The target was the transcription factor Pcc1 from Saccharomycetales.

Target sequence: MATSLPYTLNLSIPFESARQAEIACKTLSPDPILKVNELNVKYSHDSNTLTCAFSGVSDRVIRVAVSNVIDNIKTIIECMDEFDGKEDELFQ

Starting nanobody, numbered sequentially along its chain: QVQLQESGGGLVQAGGSLRLSCAASGSISSMLSLDWDRQAPGKQRELVATIARSDIAAYADSVKGRFTISRDNAKNTVYLQMNSLKPEDTAVYYCNALRELGPGEYPDYWGQGTQVTVSS

The two are predicted to dock like this:
Amino acid sequence: MATSLPYTLNLSIPFESARQAEIACKTLSPDPILKVNELNVKYSHDSNTLTCAFSGVSDRVIRVAVSNVIDNIKTIIECMDEFDGKEDELFQ
Amino acid sequence: QVQLQESGGGLVQAGGSLRLSCAASGSISSMLSLDWDRQAPGKQRELVATIARSDIAAYADSVKGRFTISRDNAKNTVYLQMNSLKPEDTAVYYCNALRELGPGEYPDYWGQGTQVTVSS
């Protein structure tokens, strides 16, 4: 069933390198949005930047989603620090 | 329970700068996010800037490069530095804190707002 998602927000998150942004994008992209009628999140990367495009049914839905994505990014960054020079092993 | 109080608003000429402060009555270090929103007359409230507990910040396109959100956990205070102000930045600015209590439980706390007016 088609649902209007009138609230939107774009986030830009810089990383230290293009490879880090790509890894973050690929790590975040496989998790499908279970409530597509309330929220949609699209991830892309360009150069050192990860871009997150949110669409949702309300401001609160967007705000919660933003916070969750940022927490996931923190976890990804911590994994990159622990596996510095080993990032390919995280995705084998 | 956290109470939020904004300050630092006022009248400023286009191209000028203001720094907003949001004082919290309790710890902000554990909040899921701390936000600045704004609402101009006759328009919907919009998210302007957000900072997560990890200190990762994000901005609406209309203000990125001009506004900077920051926080001082020791003072339980969130800031919004607003540079290169434009008349379209005129709005009431609200501080918001989002807490995570559990799955599906994300209460938020709002300040009363502070008026920013940018004259041309």

All structures and binding effects described here were predicted from computer models, not measured.

With the starting design as the baseline, D108→E kept predicted affinity where it was. In the binder's CDR3 loop, D108 had formed a salt bridge with R60 on the target's helix. The longer glutamate kept that bridge, lay against R60 and also reached target R63. Either acid seemed to suit these arginines, and the change was not kept.

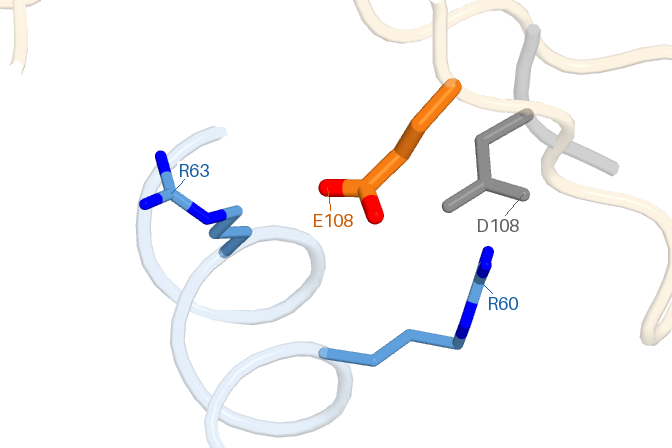
D108→E beside target R60 and R63, with the old side chain in gray, the new one in orange and target residues in blue. In every panel, a dashed line is a polar contact in that particular model; the discussion ignores those that don't recur across predictions.

The next step modeled M31→F + P107→Y, which appeared to leave binding unaffected. Position 31 in CDR1 had no steady target contact with either side chain. In CDR3, P107 had grazed target R60, while the tyrosine made no lasting contact. Elsewhere, binder K64 met target S12, and binder R53 lost its salt bridge to target D71. The new rings found nothing to grip and were left out.

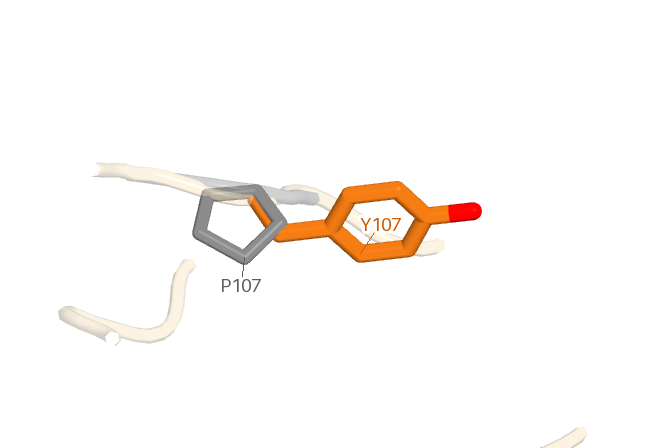
P107→Y, with the old binder laid onto the new pose and no target residue close enough to draw.

I56→Y + A58→D was predicted to bind more loosely than the running best. In CDR2, I56 had rested on I70 and I73 of the target's helix, and A58 on L11 of its strand. The variant could not be placed reliably, so its contacts were unknown. A bulky ring or a charge could each disturb this hydrophobic patch, but their effects could not be separated.

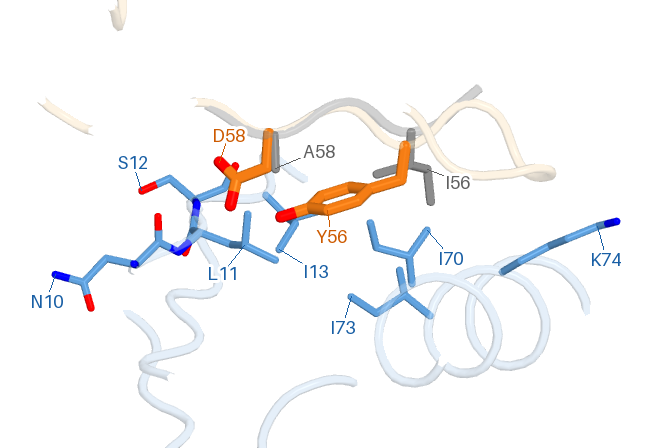
I56→Y + A58→D laid onto the earlier pose, near target L11, I13, I70 and I73.

Predicted affinity for the L98→H variant stayed about the same. L98, in CDR3, had leaned on target R63 and V64, and histidine kept only R63. Binder L47 gained contact with R63 and binder K64 with target S12, while two salt bridges disappeared: binder R45 to target D59, and binder D108 to target R60. Gains and losses may have canceled, and the starting design remained the running best.

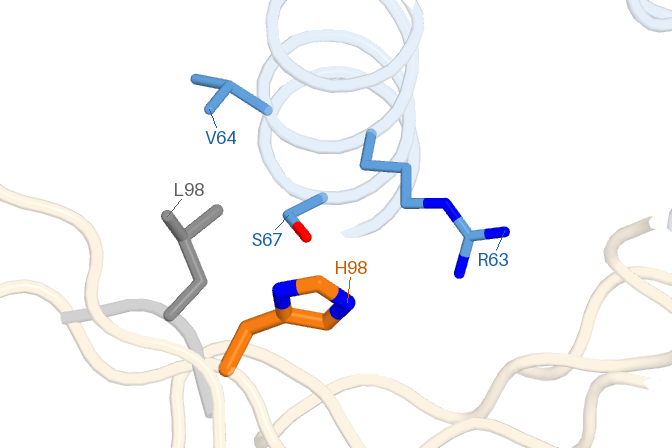
L98→H beside target R63, V64 and S67.

Against that baseline, A58→S sharply lowered predicted affinity. The binder's alanine had set its methyl group against target L11, and with serine the model found no dependable placement. Adding a single hydroxyl is a small change, but burying it without a hydrogen-bond partner is costly. Together with the earlier aspartate variant, this suggested that position 58 needed to stay nonpolar.

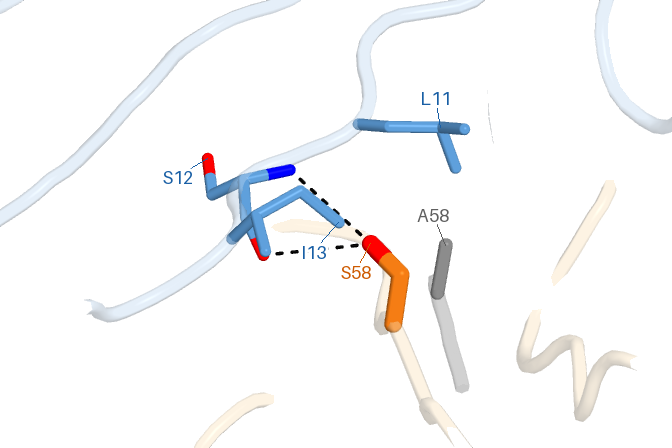
A58→S beside target L11, S12 and I13.

Y106→L was modeled next and appeared to make little difference to binding. This CDR3 tyrosine had touched target V64 and made a backbone hydrogen bond to target R60. Leucine kept the bond and lay against R60 instead of V64. Binder S33 lost its hydrogen bond to target S67, and binder R53 its bridge to target D71. The ring seemed dispensable here, but leucine offered no advantage and was not kept.

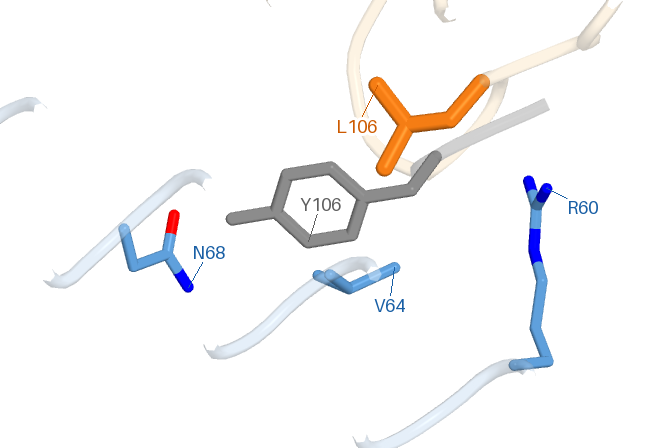
Y106→L beside target R60, V64 and N68.

A57→T + L98→M came out as probably far tighter than the running best in the model, and both changes were carried forward. In CDR2, A57 had made no steady contact, whereas threonine brushed target S12, I13 and P14. Methionine only lightly touched target R63, V64 and S67, where leucine had pressed on the first two.

Elsewhere, binder L47 gained contact with target R63, Y59 with P14, and K64 with S12, while binder R45 lost its bridge to target D59. The gain may have come from a better seating of the whole binder, though this step could not say which change was responsible.

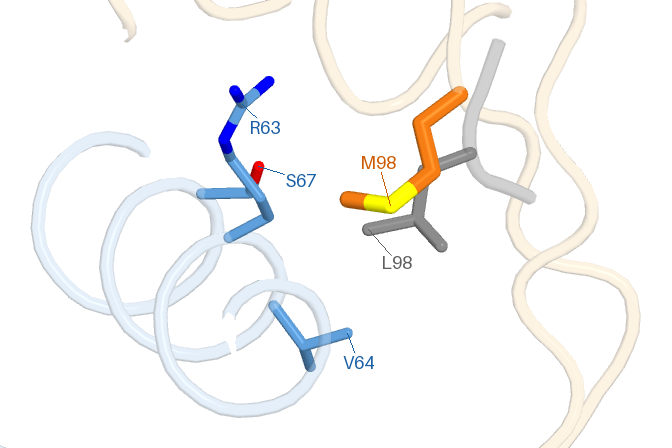
L98→M beside target R63, V64 and S67.

Predicted affinity for L32→F + S54→K went down steeply. In CDR1, phenylalanine kept leucine's contact with target S67 and added D71. In CDR2, lysine still lay against target K74, as serine had, and formed a salt bridge with target E78. Binder L47 moved from target R63 to V66, binder T50 met target I70, and binder Q44 met target Y7. Placing one lysine beside another may have cost more than the new bridge returned. The pair was dropped.

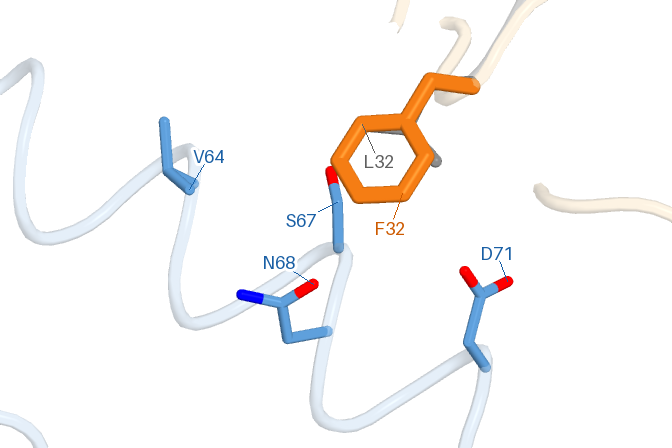
L32→F beside target V64, S67, N68 and D71.

Relative to the running best, S54→V + T57→F greatly reduced predicted affinity. Valine kept the contact with target K74 and added I70, while phenylalanine merely skimmed target S12, I13 and P14, as threonine had. At target R63, binder W110 came into contact and binder L47 withdrew. These contacts did not explain so large a loss, and neither change could be singled out.

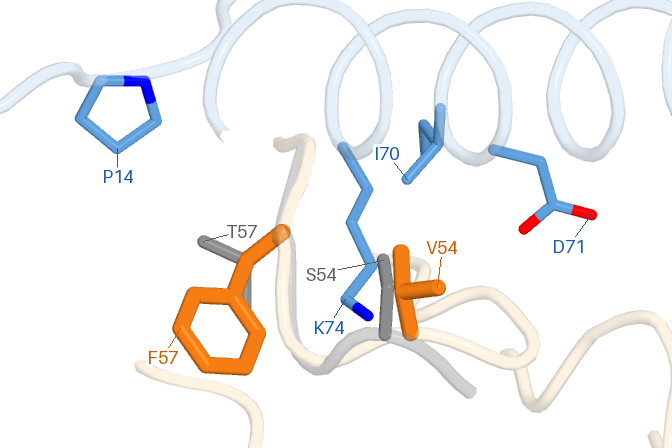
S54→V + T57→F near target P14, I70, D71 and K74.

Modeling Y59→Q suggested impaired binding. The binder's Y59, in CDR2, had paired its backbone with that of target S12 and laid its ring on target P14. Glutamine preserved the backbone hydrogen bond but lost the proline contact, and a new contact between binder D61 and target N10 did not compensate. Aromatic rings stack well on proline, which probably explained the preference for tyrosine.

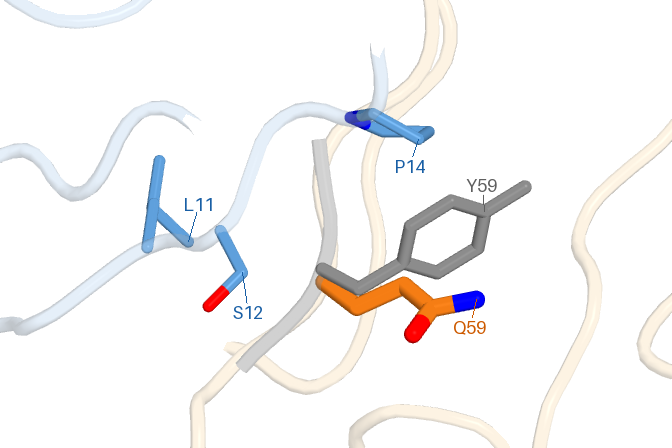
Y59→Q beside target L11, S12 and P14.

A52→L + M98→V was predicted to be far looser than the running best. The binder's A52, in CDR2, had sat against target I70, and M98 had lightly touched R63, V64 and S67. No trustworthy arrangement of the complex emerged. Leucine may have been too large for the space against the helix, or the short, branched valine a poor substitute for methionine, or both.

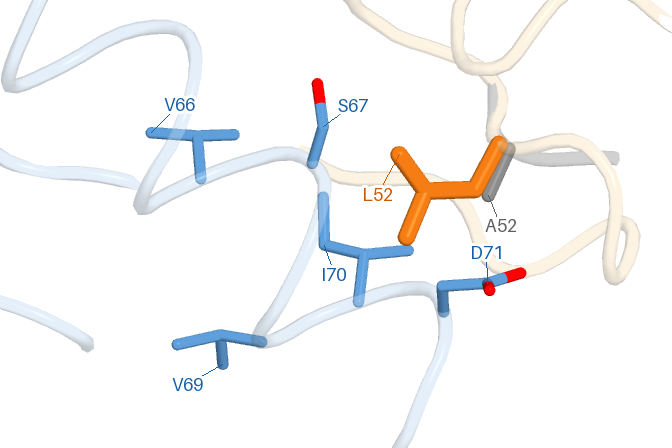
A52→L laid onto the earlier pose, near target V66, S67, I70 and D71.

Predicted affinity for S54→V + I56→V fell a long way. The binder's I56 had spanned target I70, I73 and K74, but the shorter valine reached only I73. V54 retained serine's contact with K74, and binder T50 picked up I70. Thinner coverage of the hydrophobic patch was a plausible cause, although valine at 54 had now appeared in two poor variants and remained just as suspect.

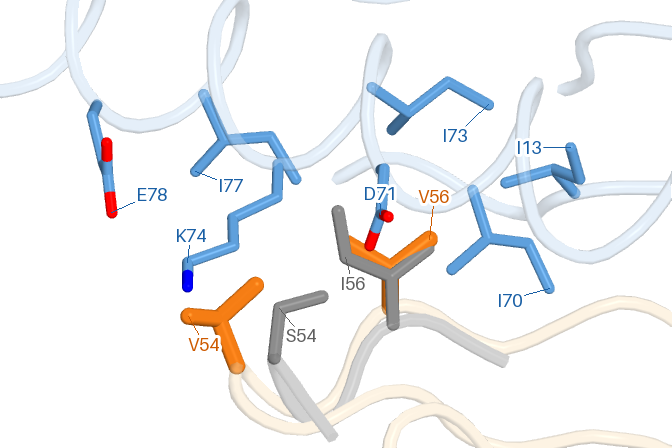
S54→V + I56→V near target I13, I70, I73 and K74.

With the running best unchanged as the baseline, D35→E lowered predicted affinity by a wide margin. Both acids at this CDR1 position formed a salt bridge with target R63, but in the variant binder L47 lost its contact with that arginine and binder W110 gained one. The extra methylene may have disturbed the fit around R63. Conserving a charge, and even its salt bridge, did not guarantee a harmless change.

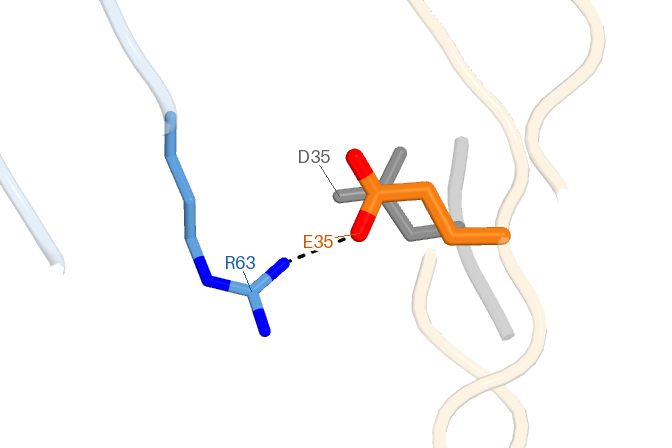
D35→E beside target R63.

L32→F was then modeled alone and appeared to leave binding much as it was. Phenylalanine kept leucine's contact with target S67 and added N68, so this part of the helix seemed to tolerate a larger group without rewarding it. The result also pointed to S54→K, alone or in combination, as the source of the earlier loss with that pair. Leucine stayed.

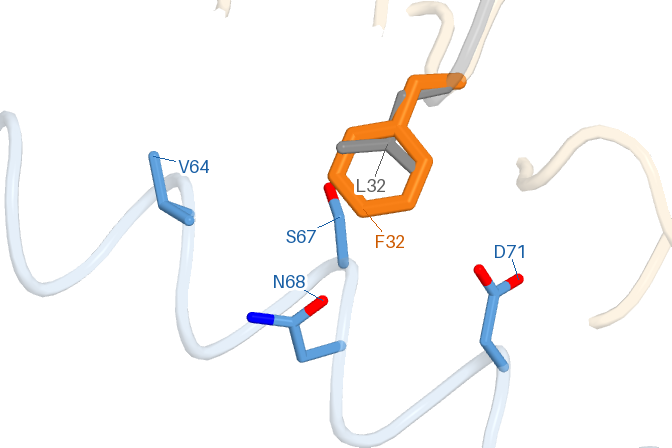
L32→F beside target V64, S67, N68 and D71.

Y106→L + D108→Y was, by prediction, probably looser than the running best. Position 106 lost both its backbone bond to target R60 and its contact with V64. Position 108 exchanged its salt bridge with R60 for a glancing contact with R63, and binder L32 left target S67. Since Y106→L alone had been tolerated in the starting design, D108→Y or the combination was the likelier cause, perhaps because both CDR3 links to R60 went at once.

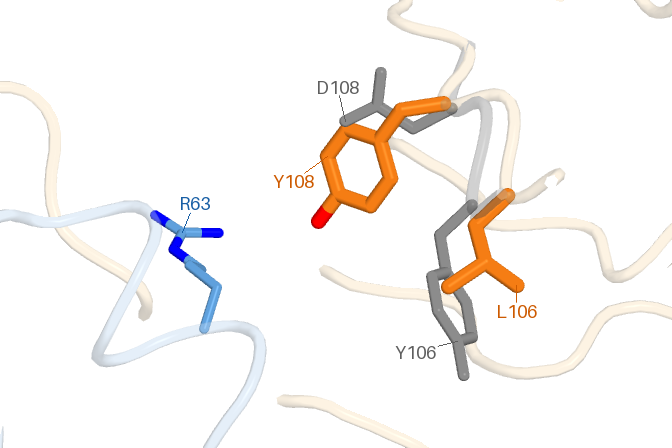
Y106→L + D108→Y near target R63, with the old binder laid onto the new pose.

Predicted affinity for E100→K went up, and this variant became the running best. The CDR3 glutamate had made no steady contact, and lysine only grazed target N68. Around it, binder Y106 gained a hydrogen bond to N68, binder L32 reached target D71, and binder S33 settled against target S67. Binder D35 lost its bridge to target R63, and binder K64 its packing against target S12. The benefit seemed indirect, possibly because the charge reversal suited a stretch of helix carrying the acidic D71.

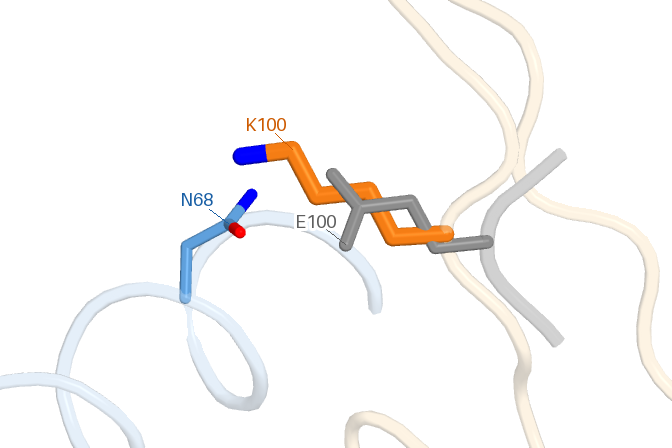
E100→K beside target N68.

Against this new baseline, S54→K + Y106→K cut predicted affinity severely. The binder's S54 had touched target K74, while Y106 had engaged R60, V64 and N68. The variant could not be positioned with confidence. Both lysines would have brought positive charge toward basic target residues, so repulsion was plausible at either site. Every variant that enlarged position 54 had fared badly, though always alongside a second change.

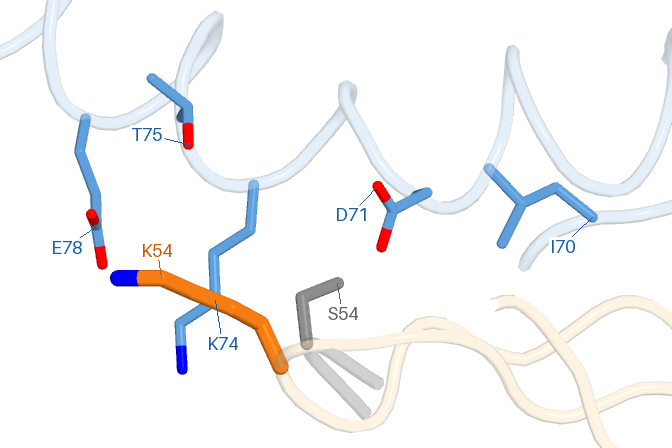
S54→K laid onto the earlier pose, near target D71, K74 and E78.

The reversion T57→A appeared in the model to leave binding unaffected. Alanine brushed target S12, I13 and P14 just as threonine had. Threonine therefore seemed to contribute little in this background, making L98→M the likelier source of their earlier joint gain. The running best kept T57.

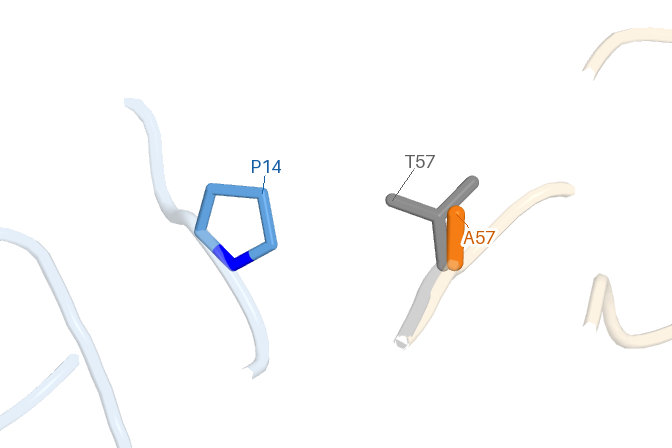
T57→A beside target P14.

The best design overall carried A57→T + L98→M + E100→K. It was predicted to bind far better than the starting nanobody, with moderate confidence in its modeled interface.

Its sequence: QVQLQESGGGLVQAGGSLRLSCAASGSISSMLSLDWDRQAPGKQRELVATIARSDITAYADSVKGRFTISRDNAKNTVYLQMNSLKPEDTAVYYCNAMRKLGPGEYPDYWGQGTQVTVSS

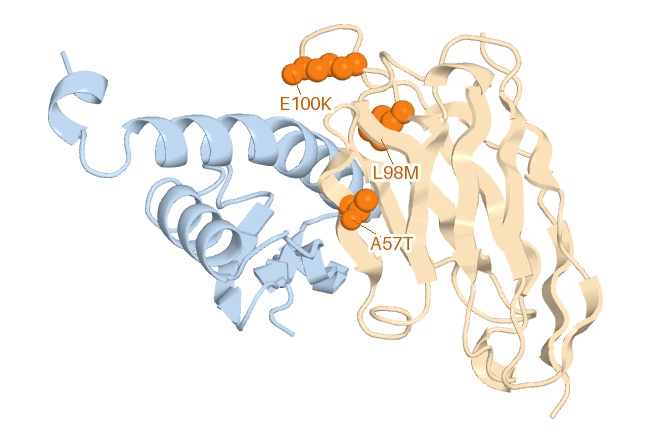
The whole final complex, with the target in pale blue, the binder in pale orange and the side chains that differ from the start as orange spheres.

The predictions favored a binder that covered the target's helix and neighboring strand together. On the hydrophobic patch of target L11, I13, I70 and I73, they favored small, nonpolar A58 and, less certainly, A52 and I56, with a small serine at 54 beside target K74. Along the strand, binder Y59 supplied a backbone bond to target S12 and a ring against P14, supported by hydrogen bonds from binder D61 and K64 to S12.

The target's arginines were met by acids, with binder D37 at R63 and D108 at R60, while binder L47 lay across target L9, L11 and R63. In CDR3, the predictions favored flexible methionine at 98 against target V64 and lysine at 100 near target N68, with Y106 linking R60, V64 and N68. Binder L32, S33 and R53 covered target S67 and D71.

The changes to avoid, on these predictions, were a polar group at 58, a longer acid at 35 and loss of the ring at 59. Paired changes also cautioned against bulk at 52 or 54, resizing 56, removing the acid at 108, and placing lysines beside the target's basic residues.